Designing a minibinder against a Sulfobacillus CheW-like protein

We begin with a 73-residue minibinder that lays its beta strands against a mostly beta-stranded patch of its target, a CheW-like domain-containing protein from Sulfobacillus.

Target sequence: MQVLTFSLEGSTFGLPTSVVGEVIRMPSLTGLPGAPMGLLGLMNLRGRMLPVVDPRFWLHIESENPLKHVVVVLGEGESMGLAVEQVDSIIETAVHEDVPDMVDERLKPLISGYFQTERGFVFVWHSHGPYFLWDLMHQAGEMLS

Starting binder: RKVTKKELEKIFEKLREKGYDVSNAEYDEDEEEYEPILRFKDKDGDEISLFVDIEGNEAVVLIRGDVVEVKLN

Here is the predicted structure of the unmutated complex.
Amino acid sequence: MQVLTFSLEGSTFGLPTSVVGEVIRMPSLTGLPGAPMGLLGLMNLRGRMLPVVDPRFWLHIESENPLKHVVVVLGEGESMGLAVEQVDSIIETAVHEDVPDMVDERLKPLISGYFQTERGFVFVWHSHGPYFLWDLMHQAGEMLS
Amino acid sequence: RKVTKKELEKIFEKLREKGYDVSNAEYDEDEEEYEPILRFKDKDGDEISLFVDIEGNEAVVLIRGDVVEVKLN
Repeated sequence: MQVLTFSLEGSTFGLPTSVVGEVIRMPSLTGLPGAPMGLLGLMNLRGRMLPVVDPRFWLHIESENPLKHVVVVLGEGESMGLAVEQVDSIIETAVHEDVPDMVDERLKPLISGYFQTERGFVFVWHSHGPYFLWDLMHQAGEMLS
Repeated sequence: RKVTKKELEKIFEKLREKGYDVSNAEYDEDEEEYEPILRFKDKDGDEISLFVDIEGNEAVVLIRGDVVEVKLN
């Protein structure tokens, strides 16, 4: 499996490259009034306005580090931007498809597996993982309204 | 890691051989190292983003949704 790895605080995650369109530096974002937690705003990508999501709230990760990169994620419908602190590598590796018990139960639908490096574990997302977060944000926003 | 000018020139050479239009790449030629995320325009004015990950003698390049392997030497 070919995996794009990225960092959020002290944790490393992976996303299958099959759903990655591109990686860009964090662009200027247009804010949205009333946006749910984790929706940073909209970016203009070659004339298309795409939502940019900060996953740290939903992963229960507290971080003061800047979100330096956006991973553009391809879907069956609209693309979206996944904001990360840093994109690290593209790695061809075998992925253990069981979810470690230490992974929070609420995050098990996001995580498809893991692999180990010299620096520790990389938790690999399902290819639909970014849209799972997108759905969570919209459900939370609807509940508050 | 940052990409050296020599590595970037080799990457562009290989991308052109594979049919990617990188002829209008604009980057600061006075630099000796570049951030691994680069943006430029193709001949039609369309923006292209590169992400370059280098391990030893090989680069893995993400371009236009494709992953392309490039040997540097």

All structures and binding effects here are computed, and only experiments could confirm them.

On the binder's first strand, Ile37 rests against target Val23, Ile24, Arg25 and His69. On its second, Phe51 nestles among target Leu4, Val23, Val87 and Ile90, with polar contacts on either side. We make each mutant from the best binder so far, the parent, and compare the two.

Binder Asp53 touches target Ser89 and hydrogen-bonds to the Ile90 backbone, while binder Leu62 leans on target Glu22. Tell me, does p.Asp53Lys with p.Leu62Val affect binding? It seems to: predicted binding weakens sharply. The mutant has no reliable placement on the target. Lysine cannot accept a hydrogen bond as aspartate does, and valine has less reach than leucine, so either could be responsible.

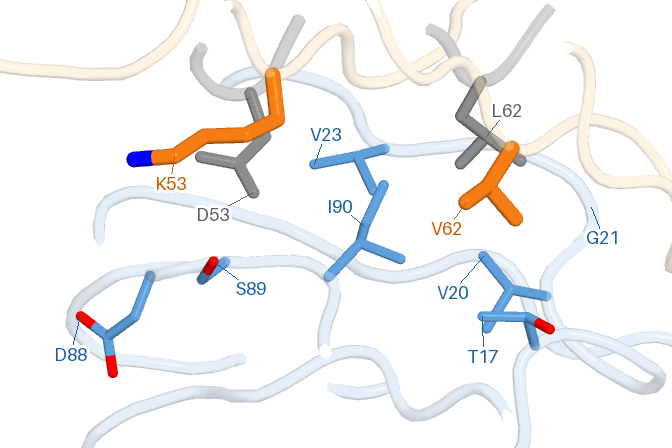
Binder p.Asp53Lys and p.Leu62Val near target Val20, Val23, Ser89 and Ile90, with old side chains gray, new ones orange and target residues blue. Dashes in these pictures mark polar contacts in a single prediction; the text counts only contacts that most of the models share.

Besides its packing, binder Ile37 makes a backbone hydrogen bond to target Arg25, and binder Val67 touches target Gln2 and Thr17. In your opinion, does p.Ile37Lys with p.Val67Leu push affinity up or down? Far down, the prediction says, and no convincing complex emerges. A charge in a partly greasy site beside an arginine seems costly, though the larger leucine may contribute.

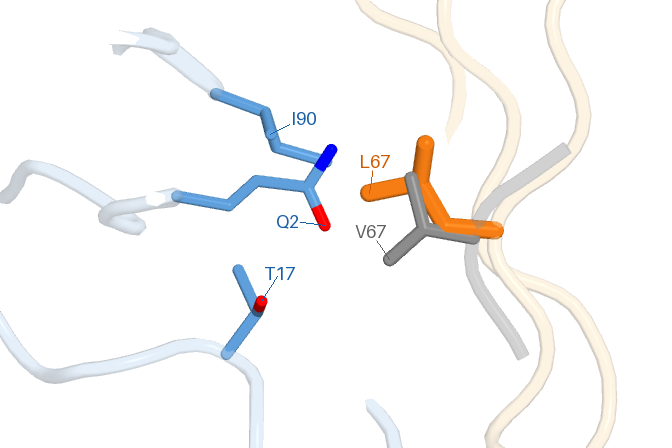
Binder p.Val67Leu, overlaid on the parent's pose, beside target Gln2, Thr17 and Ile90.

Binder Asp30 sits in a loop with no lasting target contact. Would you expect p.Asp30Asn to destabilise the complex? No, predicted stability stays about the same. Asparagine is equally uninvolved, which probably explains why the charge matters little.

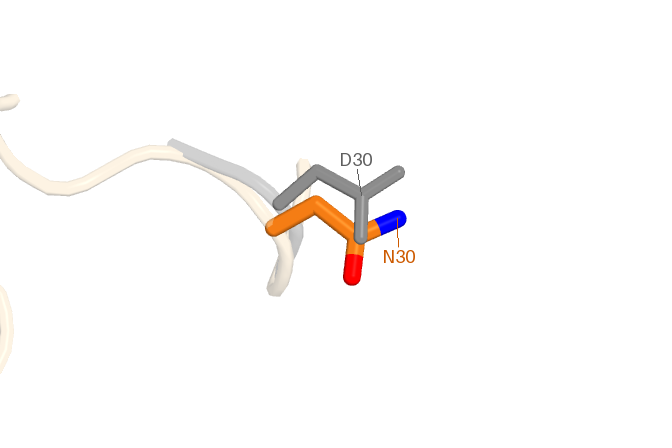
Binder p.Asp30Asn, with no target residue near enough to draw.

Return to binder Leu62, on the third strand against target Glu22. Would we regret ordering p.Leu62Met? Not really; computed binding is essentially unchanged. Methionine meets target Thr17, Val20 and Ile90 instead, apparently an even trade, and we keep leucine.

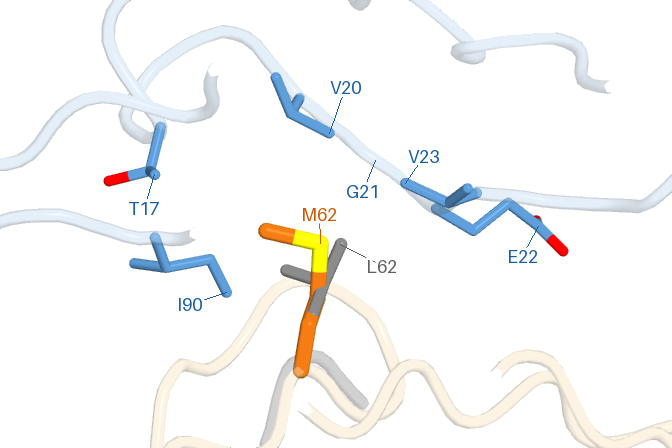
Binder p.Leu62Met among target Thr17, Val20, Glu22 and Ile90.

Binder Glu47 lies against target Arg46, and binder Asp53 engages target Ser89 and Ile90. What is the net effect of p.Glu47Tyr with p.Asp53Arg? A large predicted loss, leaving the docking uncertain. Removing an acid beside arginine and losing aspartate's hydrogen bond could each hurt.

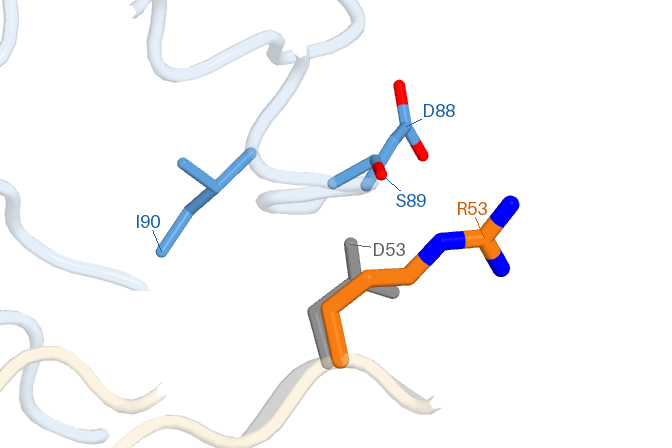
Binder p.Asp53Arg beside target Asp88, Ser89 and Ile90.

Now take binder Glu47 alone, still beside target Arg46. Does p.Glu47Arg affect binding? In the model it doesn't appear to, so glutamate stays. The new arginine makes a backbone hydrogen bond with target Arg46. Tolerating reversed charge suggests that this position depends little on charge pairing, which turns suspicion for the previous loss toward position 53.

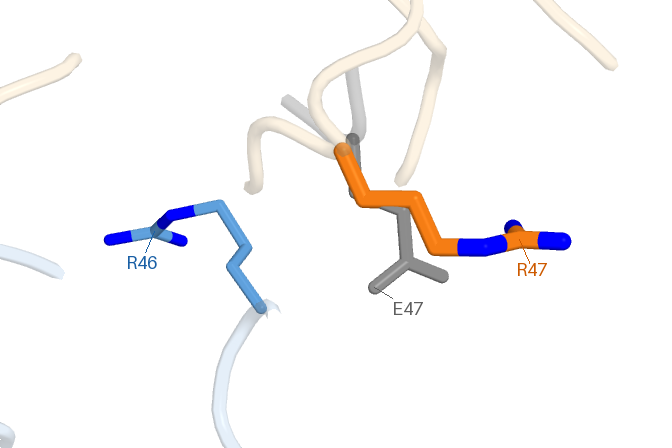
Binder p.Glu47Arg next to target Arg46.

Consider binder Ile37 again, against target Val23, Ile24, Arg25 and His69. Which way would you say p.Ile37Val pushes affinity? Up, by prediction, and this mutant becomes the parent. Valine keeps the same neighbours and the backbone hydrogen bond to target Arg25. The contacts do not explain the gain, though a side chain one carbon smaller may fit more comfortably.

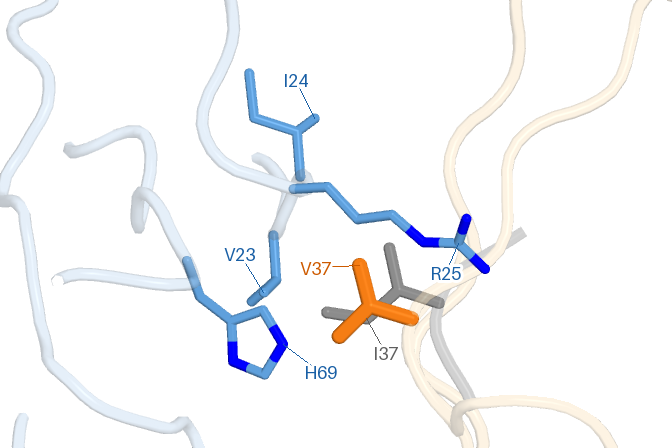
Binder p.Ile37Val against target Val23, Ile24, Arg25 and His69.

With binder Val37 in that site and Leu62 against target Glu22, would you expect p.Val37Thr with p.Leu62Met to destabilise the complex? Yes, the modelled complex is much less stable. Threonine keeps the backbone hydrogen bond but loses the packing, and binder Phe51 lets go of target Leu4 and Ser89. Methionine again reaches target Thr17, Val20 and Ile90. Since it was neutral alone, the likelier cause is threonine, which has valine's shape but swaps a methyl for a polar hydroxyl.

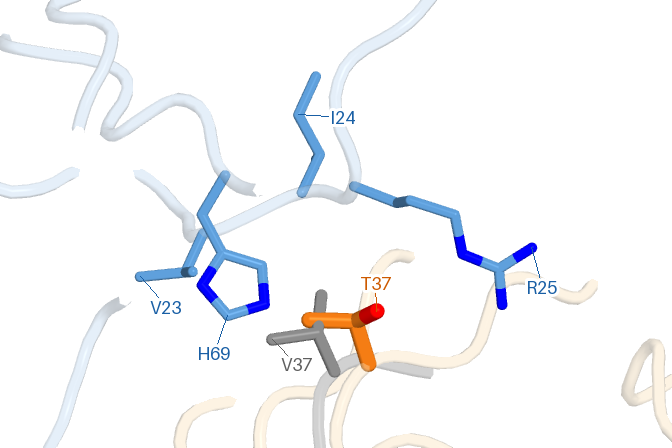
Binder p.Val37Thr facing target Val23, Ile24, Arg25 and His69.

Binder Glu35 only grazes target Arg25 from a loop, while binder Val67 rests on target Gln2 and Thr17. Would we regret ordering p.Glu35Gln with p.Val67Asn? Probably; predicted binding gets far worse, with no trustworthy arrangement to inspect. Asparagine may be too polar to replace valine's packing, although the lost charge near target Arg25 could matter too.

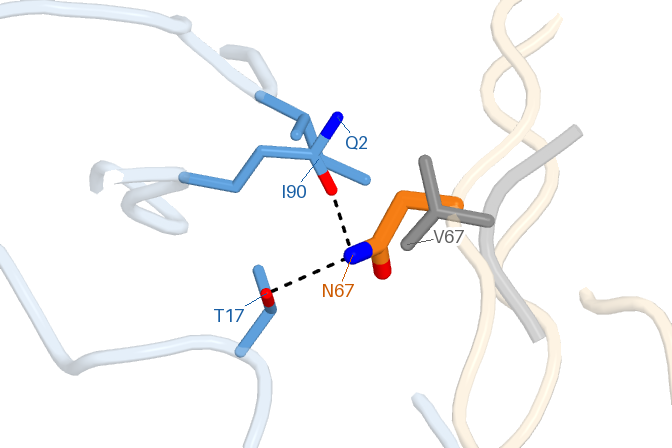
Binder p.Val67Asn near target Gln2, Thr17 and Ile90.

Binder Gly65, in a loop, hydrogen-bonds backbone to backbone with target Gly21, and binder Asp53 still holds target Ser89 and Ile90. What is the net effect of p.Asp53Arg with p.Gly65Lys? A large loss in computed binding. The binder finds no dependable position. A long basic side chain may again be unwelcome at 53, or the loop may need glycine's flexibility.

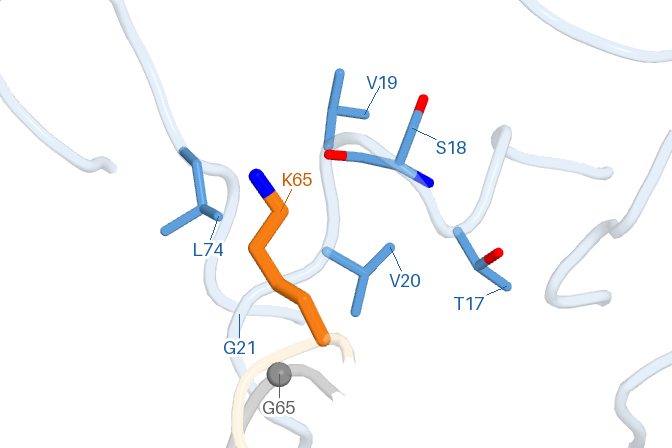
Binder p.Gly65Lys, overlaid on the parent's pose, near target Thr17, Val20, Gly21 and Leu74.

Binder Arg39 and Glu55, on the first and second strands, have no steady hold on the target. Tell me, does p.Arg39Glu with p.Glu55Gln affect binding? It seems to: predicted binding improves, and both join Val37 in the new parent. Glu39 settles against target Ile24 and Arg25, hydrogen-bonding to the latter's backbone, and Gln55 hydrogen-bonds to the backbone of target Ile90. Meanwhile, binder Ser49 loses its packing against target Glu22. An acid plausibly suits the neighbourhood of an arginine, and an amide can donate a hydrogen bond, but we cannot divide the credit.

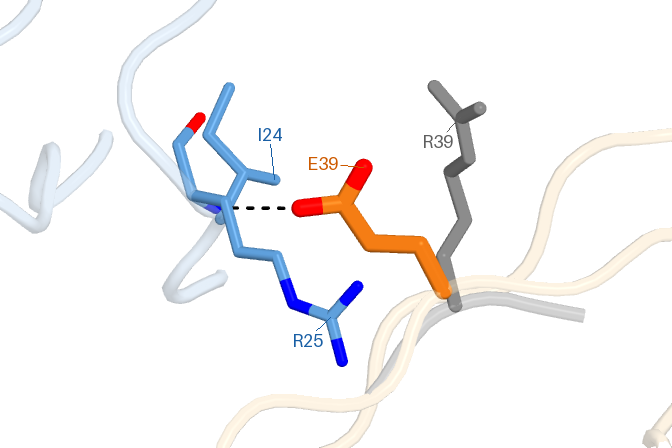
Binder p.Arg39Glu beside target Ile24 and Arg25.

In this parent, binder Glu47 still lies against target Arg46. Do you think p.Glu47Asp pushes affinity up or down? Neither way, the model suggests. The shorter acid still reaches Arg46, so the extra length seems unnecessary.

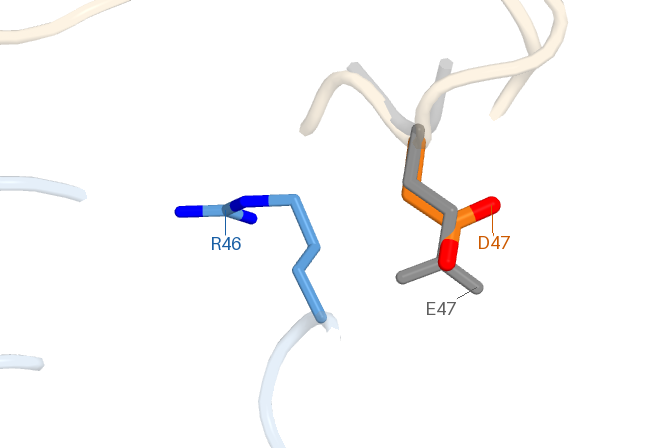
Binder p.Glu47Asp next to target Arg46.

Neither binder Asn57, in a loop, nor Asp66, on the fourth strand, consistently meets the target. Would you expect p.Asn57Asp with p.Asp66Glu to destabilise the complex? No, modelled stability stays much the same. Neither replacement engages the target, which is probably why.

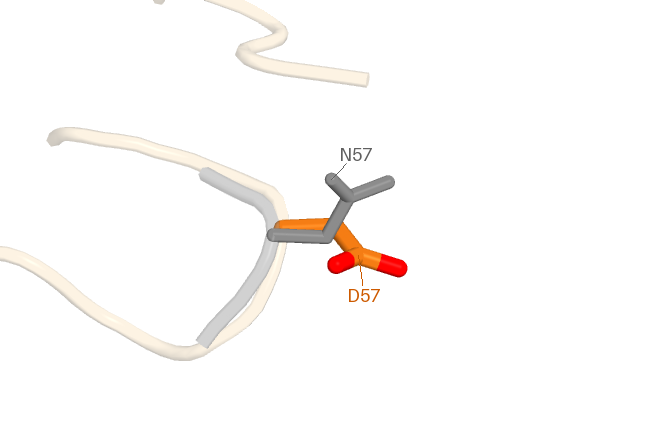
Binder p.Asn57Asp, with no target residue within drawing distance.

Binder Lys2, in a loop at the start of the chain, makes no sustained target contact. Would we regret ordering p.Lys2Leu? Not really; expected binding is about the same. Leucine finds no partner on the target, so its greasiness presumably buys nothing.

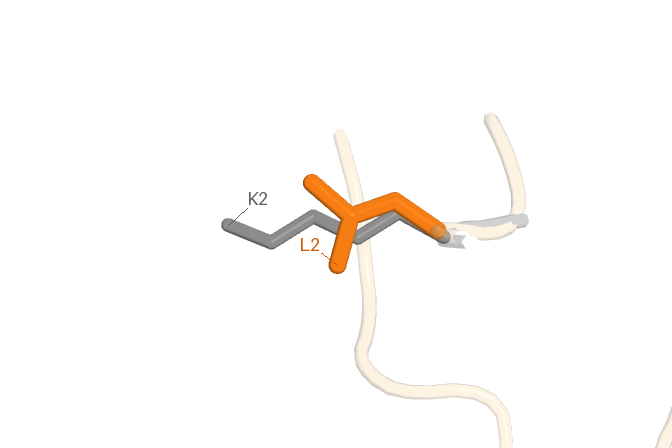
Binder p.Lys2Leu, too far from the target for any of its residues to appear.

Binder Val37 sits against target Val23, Ile24, Arg25 and His69, and binder Val67 now touches target Ile90 as well as Gln2 and Thr17. What is the net effect of p.Val37Trp with p.Val67His? A large predicted loss, with no credible bound structure. Both mutations put rings where compact valines sat, so crowding at either site is plausible.

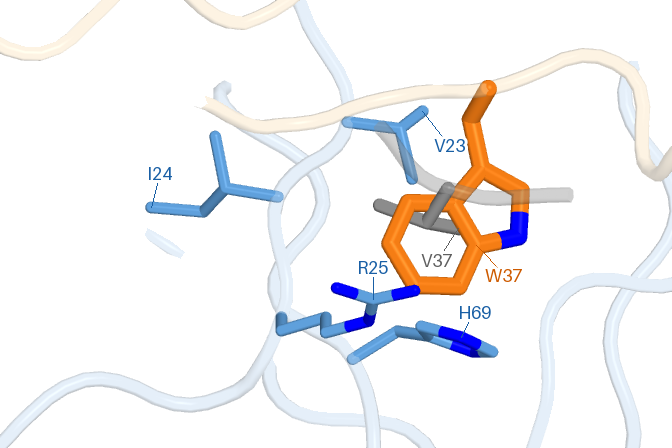
Binder p.Val37Trp facing target Val23, Ile24, Arg25 and His69.

Binder Glu26 is a loop residue without a regular partner on the target. Does p.Glu26Asn affect binding? By prediction, it doesn't appear to. Asparagine also stays out of the interface, so the lost charge likely goes unnoticed.

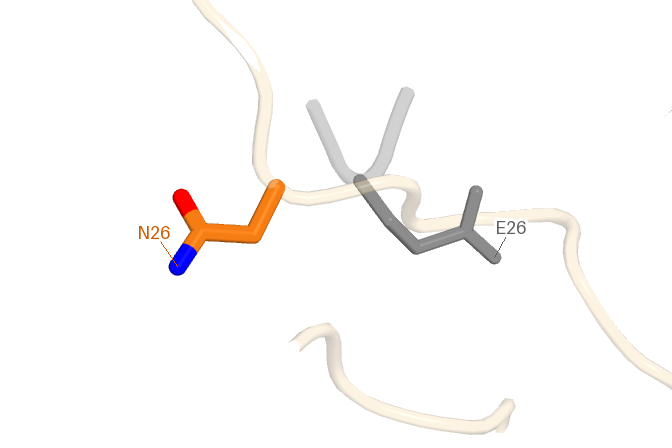
Binder p.Glu26Asn, with the parent overlaid on the mutant's pose and no target residue near enough to draw.

Binder Ile11, in the first helix, has no lasting target contact, while binder Glu47 touches target Arg46. Which way would you say p.Ile11Val with p.Glu47Asp pushes affinity? Neither direction, as computed, so the parent stands. Val11 remains uninvolved and Asp47 again keeps the contact, apparently leaving the interface much as it was.

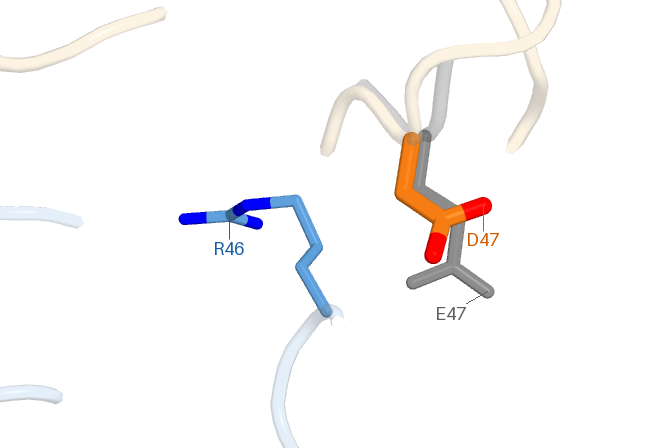
Binder p.Glu47Asp beside target Arg46.

The best design overall carries p.Ile37Val, p.Arg39Glu and p.Glu55Gln. It is predicted to bind far better than the start, through a confidently modelled interface.

Final binder: RKVTKKELEKIFEKLREKGYDVSNAEYDEDEEEYEPVLEFKDKDGDEISLFVDIQGNEAVVLIRGDVVEVKLN

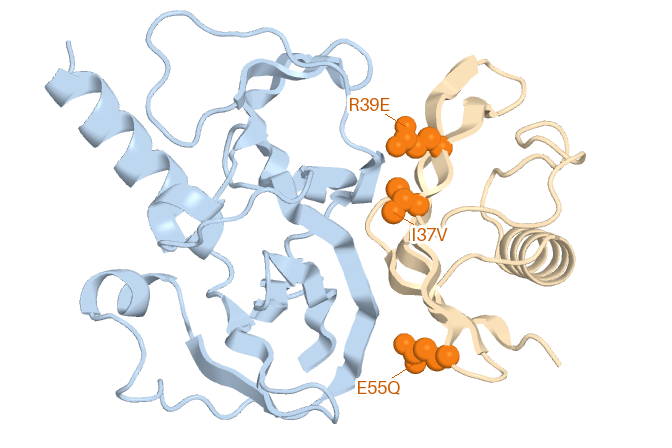
The whole final complex, with the target pale blue, the binder pale orange and the side chains that differ from the start as orange spheres.

So what does this target want? The predictions favor a hydrophobic centre, with compact valine at binder position 37 against target Val23, Ile24, Arg25 and His69. Binder Phe51 covers target Leu4, Val23, Val87, Ser89 and Ile90, and binder Val60 and Val67 also meet Ile90, though Phe51 and Val60 were never varied. Leucine or methionine serves at binder position 62.

Around that centre, they favor hydrogen bonds to the target's backbone: binder Val37 and Glu39 to Arg25, binder Asp53 and Gln55 to Ile90, and binder Gly65 to Gly21. Binder Ser49 adds a hydrogen bond to target Glu22. Binder position 47 accepts glutamate, aspartate or arginine, and mutations that stay clear of the target change little.

On the binder, the predictions argue against polar, charged or bulky side chains at 37, long basic ones at 53, and replacing Gly65 or enlarging Val67. Each warning comes from paired mutations, so the blame on any single position remains an inference.